# Antibody Fv design against a RelE/StbE family toxin

The target is a bacterial type II toxin-antitoxin system mRNA interferase toxin of the RelE/StbE family.

Target sequence: MKIFPTSAFKKSFKKLPKEIQKSAIGKDKLFRSDPYSPQIKTHKLKGKLSKFWSYSVSYEYRIVFEFINQQTVIYHDIGTHKVYK

Starting Fv, numbered sequentially along each chain: VH: EVQLVQSGAEVKKPGASVKVSCKASGYTFTGSAFHWVRQAPGQGLEWIGGIMVRFGTTKYRQKFQGRVTMTADTSTSTVYMELSSLRSEDTAVYYCARFLAASDKDLSGSERYVWGQGTLVTVSS VL: DVQVTQSPSSLSASVGDRVTITCRSSQSFRYENVPIFLSWYLHKPGKAPQLLIYENSKRASGVPDRFSGSGSGTDFTLTISSLQPEDFATYYCMQNFNSRWTFGQGTKVEIK

Modelled complex:
């Protein structure tokens, strides 16, 4: 699995509390090994965002991403529910 | 060096099934996706579907959904495609191909995209 | 569902000619540092497809420098700068997107 973070994702990640950054790193490792693990609650977004997916980093924080192919993923943003905008 | 060696040619009757094997050599089997592509006489290349070995997840072209099954056996480094309810229009050469999107190493396209030699399947009464 | 359209469907050319083949995809892809998974293949009867160009513009190992790929967004081009006798074949573009492969319909390059 190869993951490509966008500039927007990198900017959002740097602004996160350090505890959340650590959680994101741990969940990223889990996502790379099993993107459909129940622990991260991966799901497809609805409506205008239907080409995007989301997985949970913690109760409030999530990563919005896109599958380019079976082995290639783009991380678009990380944050709370406003990342859906 | 990765090689894909496919099973031999087959002759089938309409309504039968065929299972084509593709044995991979090399160290990247579980980290790879394997795709099946066919070419019927006088036709272009047609994607049938693919399997991601690590997760066992499959995607099929809609026209084959319900007639095709793709599986992988990690103990033998072999992928399989089974096509059922064969018709004369399924007569084609069937290719397996490997795709590896990324690696620790800087891989060339020839290392990312590897093709088997093809398997002729003839469906006739 | 991604649609990939090649143009032309066939062409006649002489040895030494410059040949261009175009490929249009219904799916645009343009992300920072992410490869464009668009490839070009040469295919001759009785042989496996031969990879010429991968990731839009990268030549596969052993492919002569007369072959080049370019493009962005939805429009991509394969160029053969000086056609050789071994280049008479059918050419396919292929987009790998969302774990699906979509081939163009092919372009047959024939001797004039």
């Amino acid at each position: 699995m190869k993951i490509f973070p966008t500039s927007a994702f990198k900017k959002s990640f740097k602004k996160l509390p350090k505890e959340i950054q650590k959680s994101a790193i741990g969940k990223d490792k889990l996502f790379r090994s099993d993107p459909y693990s129940p622990q991260i609650k991966t799901h497809k977004l609805k409506g205008k965002l239907s080409k995007f997916w989301s997985y949970s980093v913690s109760y409030e924080y999530r990563i919005v991403f896109e599958f380019i192919n079976q082995q290639t993923v783009i991380y678009h943003d990380i944050g709370t529910h406003k990342v859906y905008k | 060096e990765v090689q894909l060696v496919q099973s031999g040619a087959e002759v089938k009757k309409p309504g039968a099934s065929v299972k084509v094997s593709c044995k991979a050599s090399g160290y990247t089997f579980t980290g790879s996706a394997f795709h099946w592509v066919r070419q019927a006489p006088g036709q272009g290349l047609e994607w049938i579907g693919g399997i991601m070995v690590r997760f066992g997840t499959t995607k099929y072209r809609q026209k084959f959904q319900g007639r095709v099954t793709m599986t992988a056996d990690t103990s033998t480094s072999t992928v399989y495609m089974e096509l059922s309810s064969l018709r004369s229009e399924d007569t084609a050469v069937y290719y397996c191909a490997r795709f590896l999107a990324a690696s620790d190493k800087d891989l060339s396209g020839s290392e990312r995209y590897v093709w088997g030699q093809g398997t002729l399947v003839t469906v006739s009464s | 569902d991604v649609q990939v359209t090649q143009s032309p469907s066939s062409l006649s050319a002489s040895v030494g000619d410059r040949v261009t083949i175009t490929c249009r995809s219904s799916q645009s892809f343009r992300y920072e540092n992410v490869p464009i998974f668009l490839s070009w293949y040469l295919h001759k009867p009785g042989k496996a497809p031969q990879l010429l160009i991968y990731e839009n513009s990268k030549r596969a190992s052993g492919v002569p420098d007369r072959f080049s790929g370019s493009g962005s967004g939805t429009d991509f081009t394969l160029t053969i700068s000086s056609l050789q006798p071994e280049d008479f074949a059918t050419y396919y573009c292929m987009q790998n997107f969302n774990s699906r492969w979509t081939f163009g319909q092919g372009t047959k390059v024939e001797i004039k």

All structures and binding effects described here come from computation, not measurement.

## The light chain around target I68 and N69

Light-chain F37L is predicted to leave the hold on the target looser than in the starting design, which serves as the template, the best design so far. The F37 ring in CDR-L1 rests against target I68 and T72, and with leucine the Fv has no reliable placement. A smaller, nonaromatic side chain probably covers this strand surface less well.

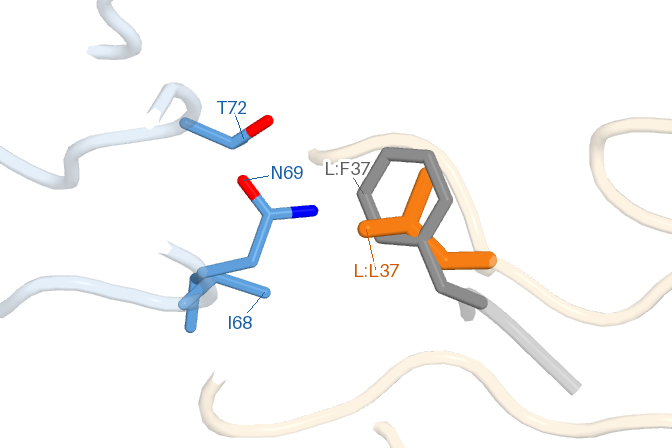
Light-chain F37L beside target I68, N69 and T72, with the old side chain gray, the new one orange and target residues blue. The close-ups each come from a single predicted structure, whose polar contacts are dashed; only those that persist from model to model count as bonds in the text.

With light-chain N96D, predicted affinity rises. The CDR-L3 asparagine only grazes target I68 and N69, whereas aspartate settles against N69. A closer fit to that polar amide may explain the gain. This candidate becomes the template.

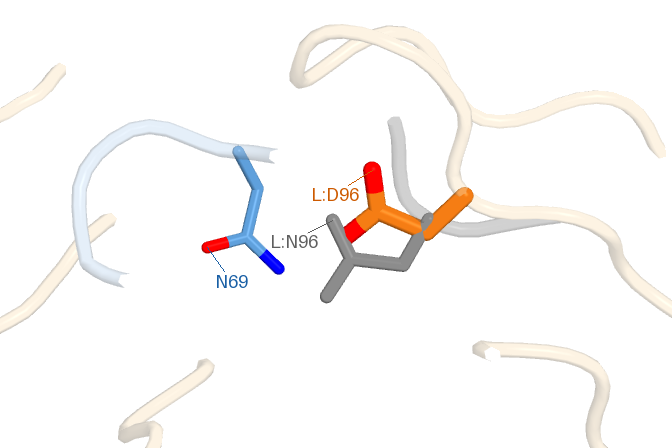
Light-chain N96D beside target N69.

With heavy-chain A101H and light-chain N33I/F37Q/D96N in place, the binder is predicted to fall far short of the template. No dependable pose emerges. The swaps remove the light-chain F37 ring, undo D96, and alter residues near target Q71 and F4. The first two changes are likely suspects, though their shares cannot be separated.

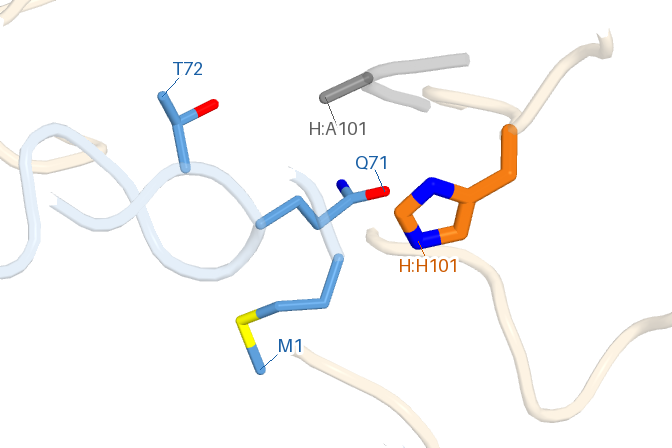
Heavy-chain A101H, laid onto the template's pose, with target M1, Q71 and T72.

## The target loop at Q70 and Q71

Heavy-chain S32Q is binding-neutral in the model and is not kept. Serine and glutamine both merely brush target Q71, so the longer CDR-H1 side chain seems to find nothing new to hold.

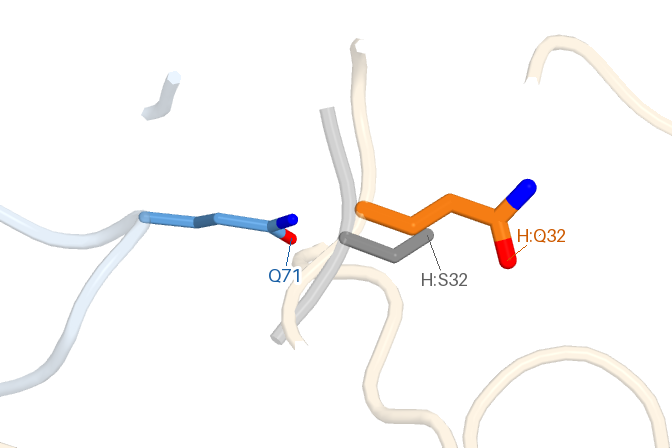
Heavy-chain S32Q near target Q71.

Heavy-chain S32Q/F99H with light-chain D96T/F97I has a neutral predicted influence on binding, and the template stays. Heavy-chain H99 keeps contact with target N69 but loses the backbone hydrogen bond to Q71. Light-chain T96 meets target I68, while light-chain I97 has no stable partner.

The pose also shifts. Heavy-chain M52, R54 and F55 reach target F67, Y36 and T42, respectively, but F55 leaves target P35, and light-chain Y31 loses target E66 and I68. These gains and losses may cancel.

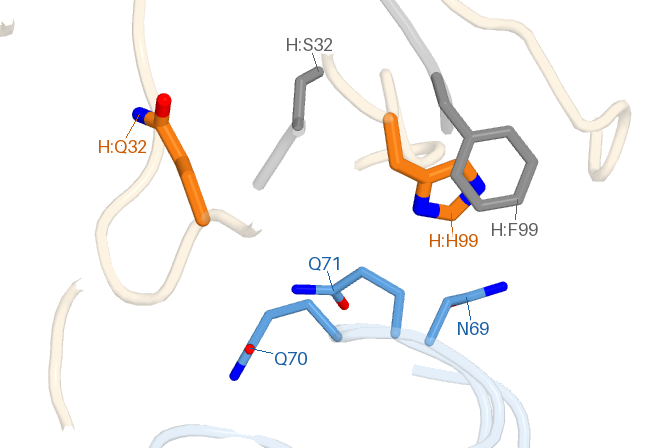
Heavy-chain S32Q/F99H with target N69, Q70 and Q71.

## The patches around target E66 and Y36

Light-chain Y31E leaves the modelled hold looser than the template's. The CDR-L1 tyrosine hydrogen-bonds to target E66 and lies against I68 and I74, while the glutamate candidate cannot be placed with confidence. Losing the ring's hydrophobic cover probably hurts, and a negative charge near target E66 may add repulsion.

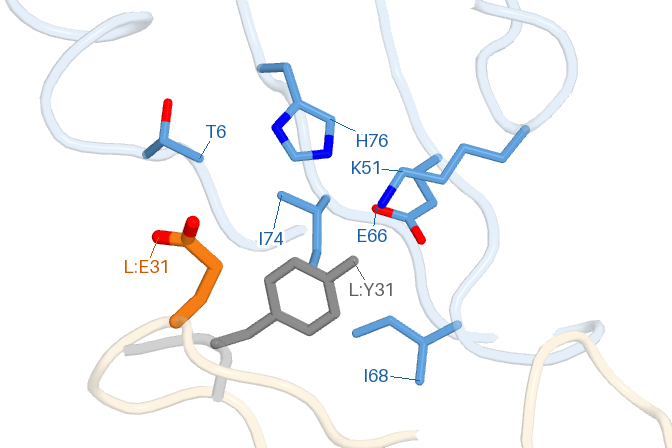
Light-chain Y31E among target E66, I68, I74 and H76.

With heavy-chain F55I, computed affinity stays about where it was, and the swap is set aside. Phenylalanine in CDR-H2 contacts target P35 and Y36, while isoleucine retains only Y36. An aliphatic side chain appears sufficient in this pose.

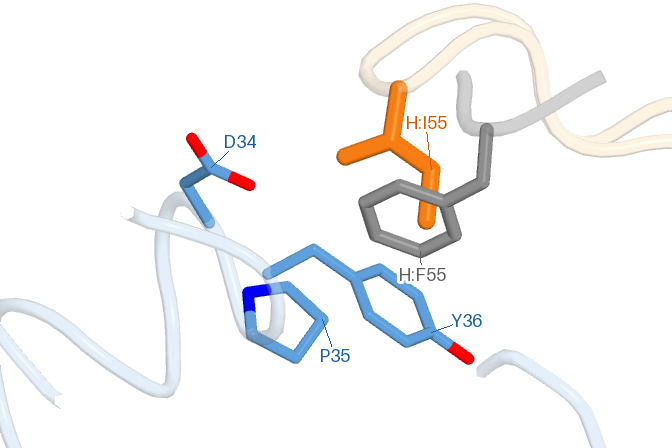
Heavy-chain F55I beside target D34, P35 and Y36.

With heavy-chain G31Q and light-chain Y31I/F37H/N98W in place, the binder is expected to underperform the template by a wide margin. Its pose is unresolved. Light-chain Y31 and F37, which cover target I68, are replaced along with light-chain N98, whose backbone hydrogen-bonds to that of I68. Disruption of this patch is plausible, but no single swap can be blamed.

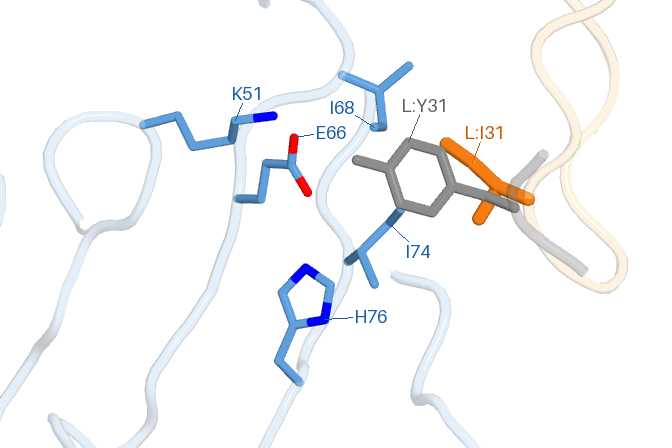
Light-chain Y31I among target E66, I68, I74 and H76.

## The CDR3 loops and neighbouring heavy-chain loops

For this binder, heavy-chain F99S is predicted to be binding-neutral. The CDR-H3 phenylalanine contacts target N69 and Q71, with a backbone hydrogen bond to Q71. Serine only skims Q71, while heavy-chain A102 picks up target K2, perhaps in compensation. The template is unchanged.

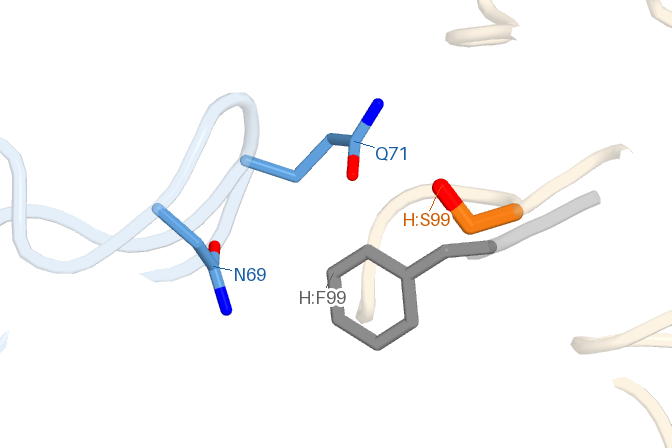
Heavy-chain F99S beside target N69 and Q71.

Heavy-chain S32F/F55W/F99L/L100F has a neutral influence on computed binding and is not carried forward. Heavy-chain W55 adds a hydrogen bond to target D34 while retaining P35 and Y36, and heavy-chain F100 presses against target Q71. However, heavy-chain L99 gives up most of that position's contacts, and F32 finds no lasting partner. The swaps seem to redistribute contact without net benefit.

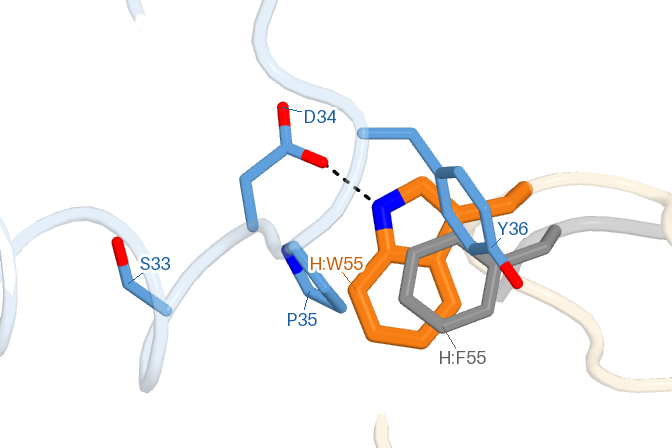
Heavy-chain F55W with target S33, D34, P35 and Y36.

Light-chain D96R leaves the predicted hold far looser than the template's. Aspartate sits against target N69, and arginine yields no trustworthy pose. Its length, its positive charge or both may be hard to accommodate there.

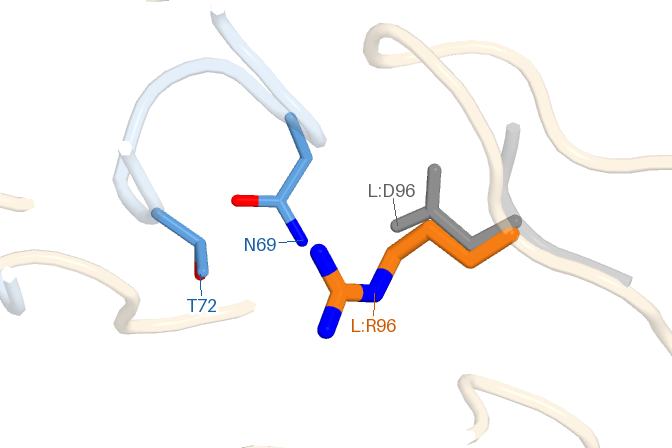
Light-chain D96R, laid onto the template's pose, with target N69 and T72.

With heavy-chain R54L, modelled affinity falls. The CDR-H2 arginine makes only glancing contact with target S33, yet the leucine candidate has no clear placement. The contacts do not explain this loss.

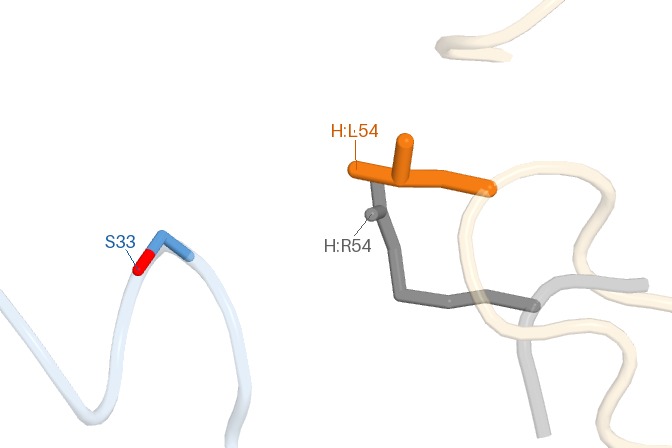
Heavy-chain R54L near target S33.

With heavy-chain G31S/M52I/L100V and light-chain F37L in place, the binder is predicted to trail far behind the template. The Fv cannot be positioned reliably. F37L already hurts alone in the starting design. Replacing heavy-chain M52, which lies against target Q70 and Q71, may add to the damage, whereas heavy-chain G31 and L100 have little contact to lose.

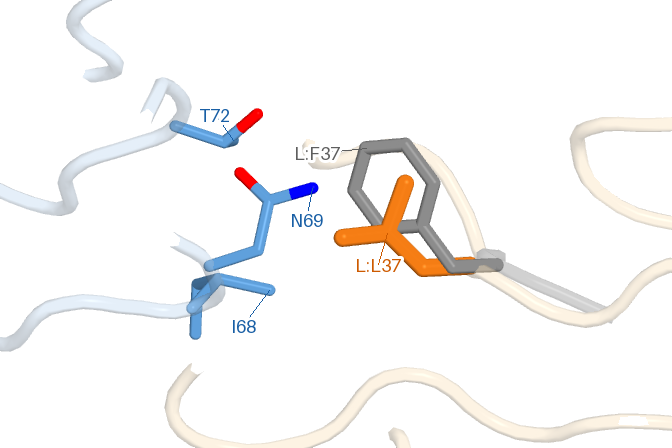
Light-chain F37L with target I68, N69 and T72.

## The target strands around E66, N69 and I74

Light-chain F97Y helps predicted binding, and this candidate becomes the template. The CDR-L3 phenylalanine scarcely reaches target I68. Tyrosine lies against both E66 and I68 and hydrogen-bonds to E66. Its added hydroxyl suits a carboxylate partner and probably anchors the ring on the strand.

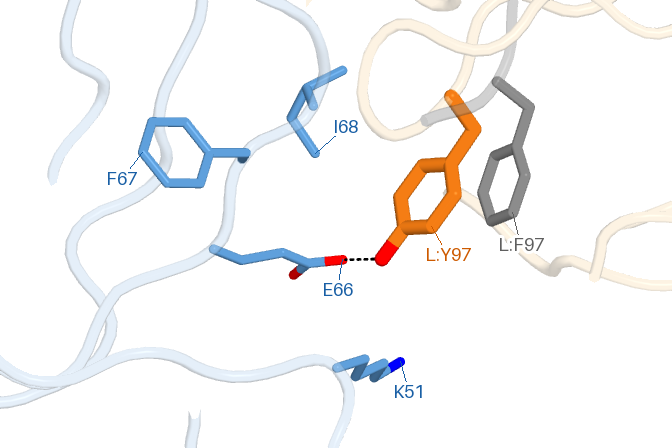
Light-chain F97Y with target K51, E66, F67 and I68.

Light-chain D96L strongly disfavors binding in the model. In the current template, aspartate both contacts and hydrogen-bonds to target N69, while leucine gives no convincing pose. Leucine is similar in shape but its side chain cannot hydrogen-bond. Taken with the arginine result, this suggests a need for a polar residue of moderate size.

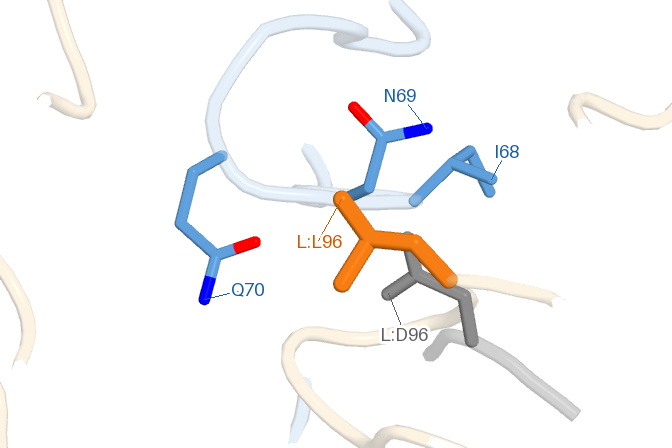
Light-chain D96L with target I68, N69 and Q70.

Light-chain V34I is expected to leave the hold looser than the template's. Both CDR-L1 residues contact target F4 and I74, but the pose moves. Heavy-chain M52 and R54 gain target Y36, and heavy-chain F55 trades target P35 for T42. Heavy-chain T57 loses target Y36, and light-chain F37 loses target I68. The extra carbon may push the Fv out of an already snug fit.

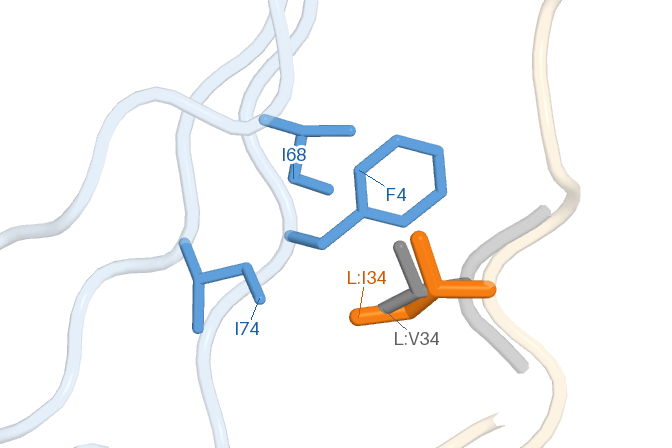
Light-chain V34I with target F4, I68 and I74.

## Both chains along target F67 to Q70

With heavy-chain R54G/F99Y and light-chain D96Q/S99T, predicted affinity rises sharply, and all these swaps enter the template. Heavy-chain Y99 adds a hydrogen bond to target N69, which phenylalanine only rests against. Light-chain Q96 stays against N69 without aspartate's hydrogen bond, so a negative charge is apparently not essential there. Light-chain T99 exchanges serine's contacts with target N69 and Q70, including hydrogen bonds to Q70, for contact with F67 and a backbone-to-backbone hydrogen bond with I68. Heavy-chain G54 lightly brushes target Y36, where arginine has no stable contact.

The Fv shifts as well. Heavy-chain G31 gains a backbone hydrogen bond to target Q70, and heavy-chain M52 and F55 meet target F67 and T42, respectively. Heavy-chain T57 leaves target Y36, and light-chain Y97 no longer leans on target E66. A better fit along the target strand may underlie the gain, but no swap is tested alone.

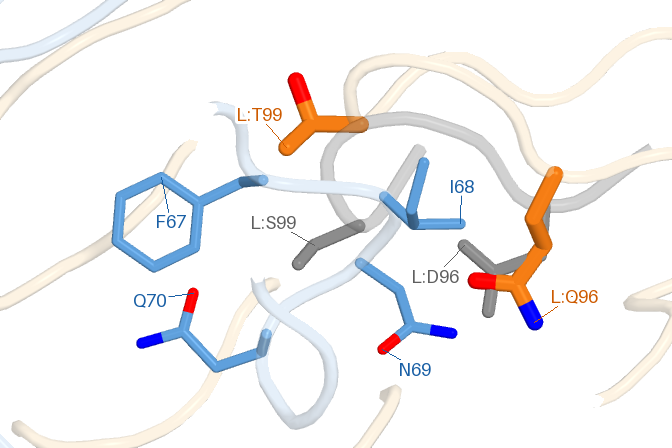
Light-chain D96Q/S99T with target F67, I68, N69 and Q70.

With heavy-chain G54A/Y99F and light-chain F37L/N98D in place, the binder is predicted to underperform the template badly. No reliable pose remains. Heavy-chain Y99F removes the hydroxyl from a hydrogen-bond partner of target N69, and light-chain F37L removes the ring over target I68, N69 and T72. In the template, light-chain N98 contacts target K51 and hydrogen-bonds to the backbones of K51 and I68. Aspartate lacks its side-chain donor, which may matter, but the effects cannot be separated.

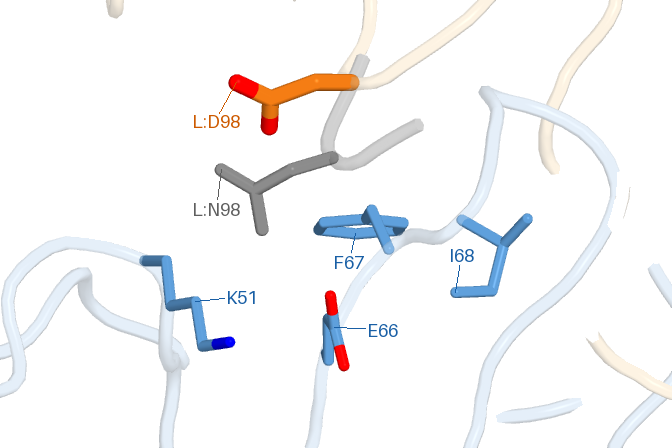
Light-chain N98D with target K51, E66, F67 and I68.

## The whole interface

The best design carries heavy-chain R54G/F99Y and light-chain N96Q/F97Y/S99T relative to the start. It is predicted to bind far better than the starting Fv, with moderate confidence in the modelled interface.

Final Fv: VH: EVQLVQSGAEVKKPGASVKVSCKASGYTFTGSAFHWVRQAPGQGLEWIGGIMVGFGTTKYRQKFQGRVTMTADTSTSTVYMELSSLRSEDTAVYYCARYLAASDKDLSGSERYVWGQGTLVTVSS VL: DVQVTQSPSSLSASVGDRVTITCRSSQSFRYENVPIFLSWYLHKPGKAPQLLIYENSKRASGVPDRFSGSGSGTDFTLTISSLQPEDFATYYCMQQYNTRWTFGQGTKVEIK

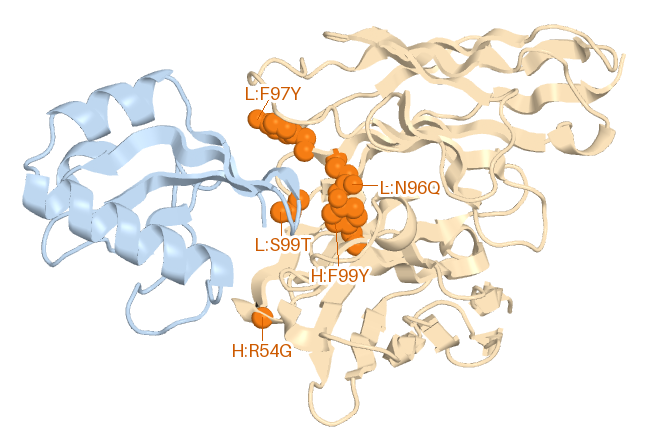
The final complex, with the target pale blue, the binder pale orange and side chains that differ from the start as orange spheres.

## What the target wants from a binder

The predictions favor aromatic cover over the target strands around I68 and I74, supplied by light-chain Y31, F37 and Y97, with a tyrosine hydroxyl within reach of target E66. Light-chain V34 and P35 cover target F4, and light-chain N98 and T99 pair with the backbone of target I68.

Around target N69, they favor a moderately sized polar residue at light-chain 96. Aspartate helps as a single swap, while glutamine is supported only together with light-chain T99 and heavy-chain G54 and Y99. Heavy-chain F55 ends up against target P35, Y36, T42, W53 and F67, although an earlier pose tolerates other hydrophobic residues there.

The predictions argue against replacing light-chain F37, putting glutamate at light-chain 31, enlarging light-chain V34 to isoleucine, using arginine or leucine at light-chain 96, or using leucine at heavy-chain 54. Larger side chains at heavy-chain 32 show no predicted benefit.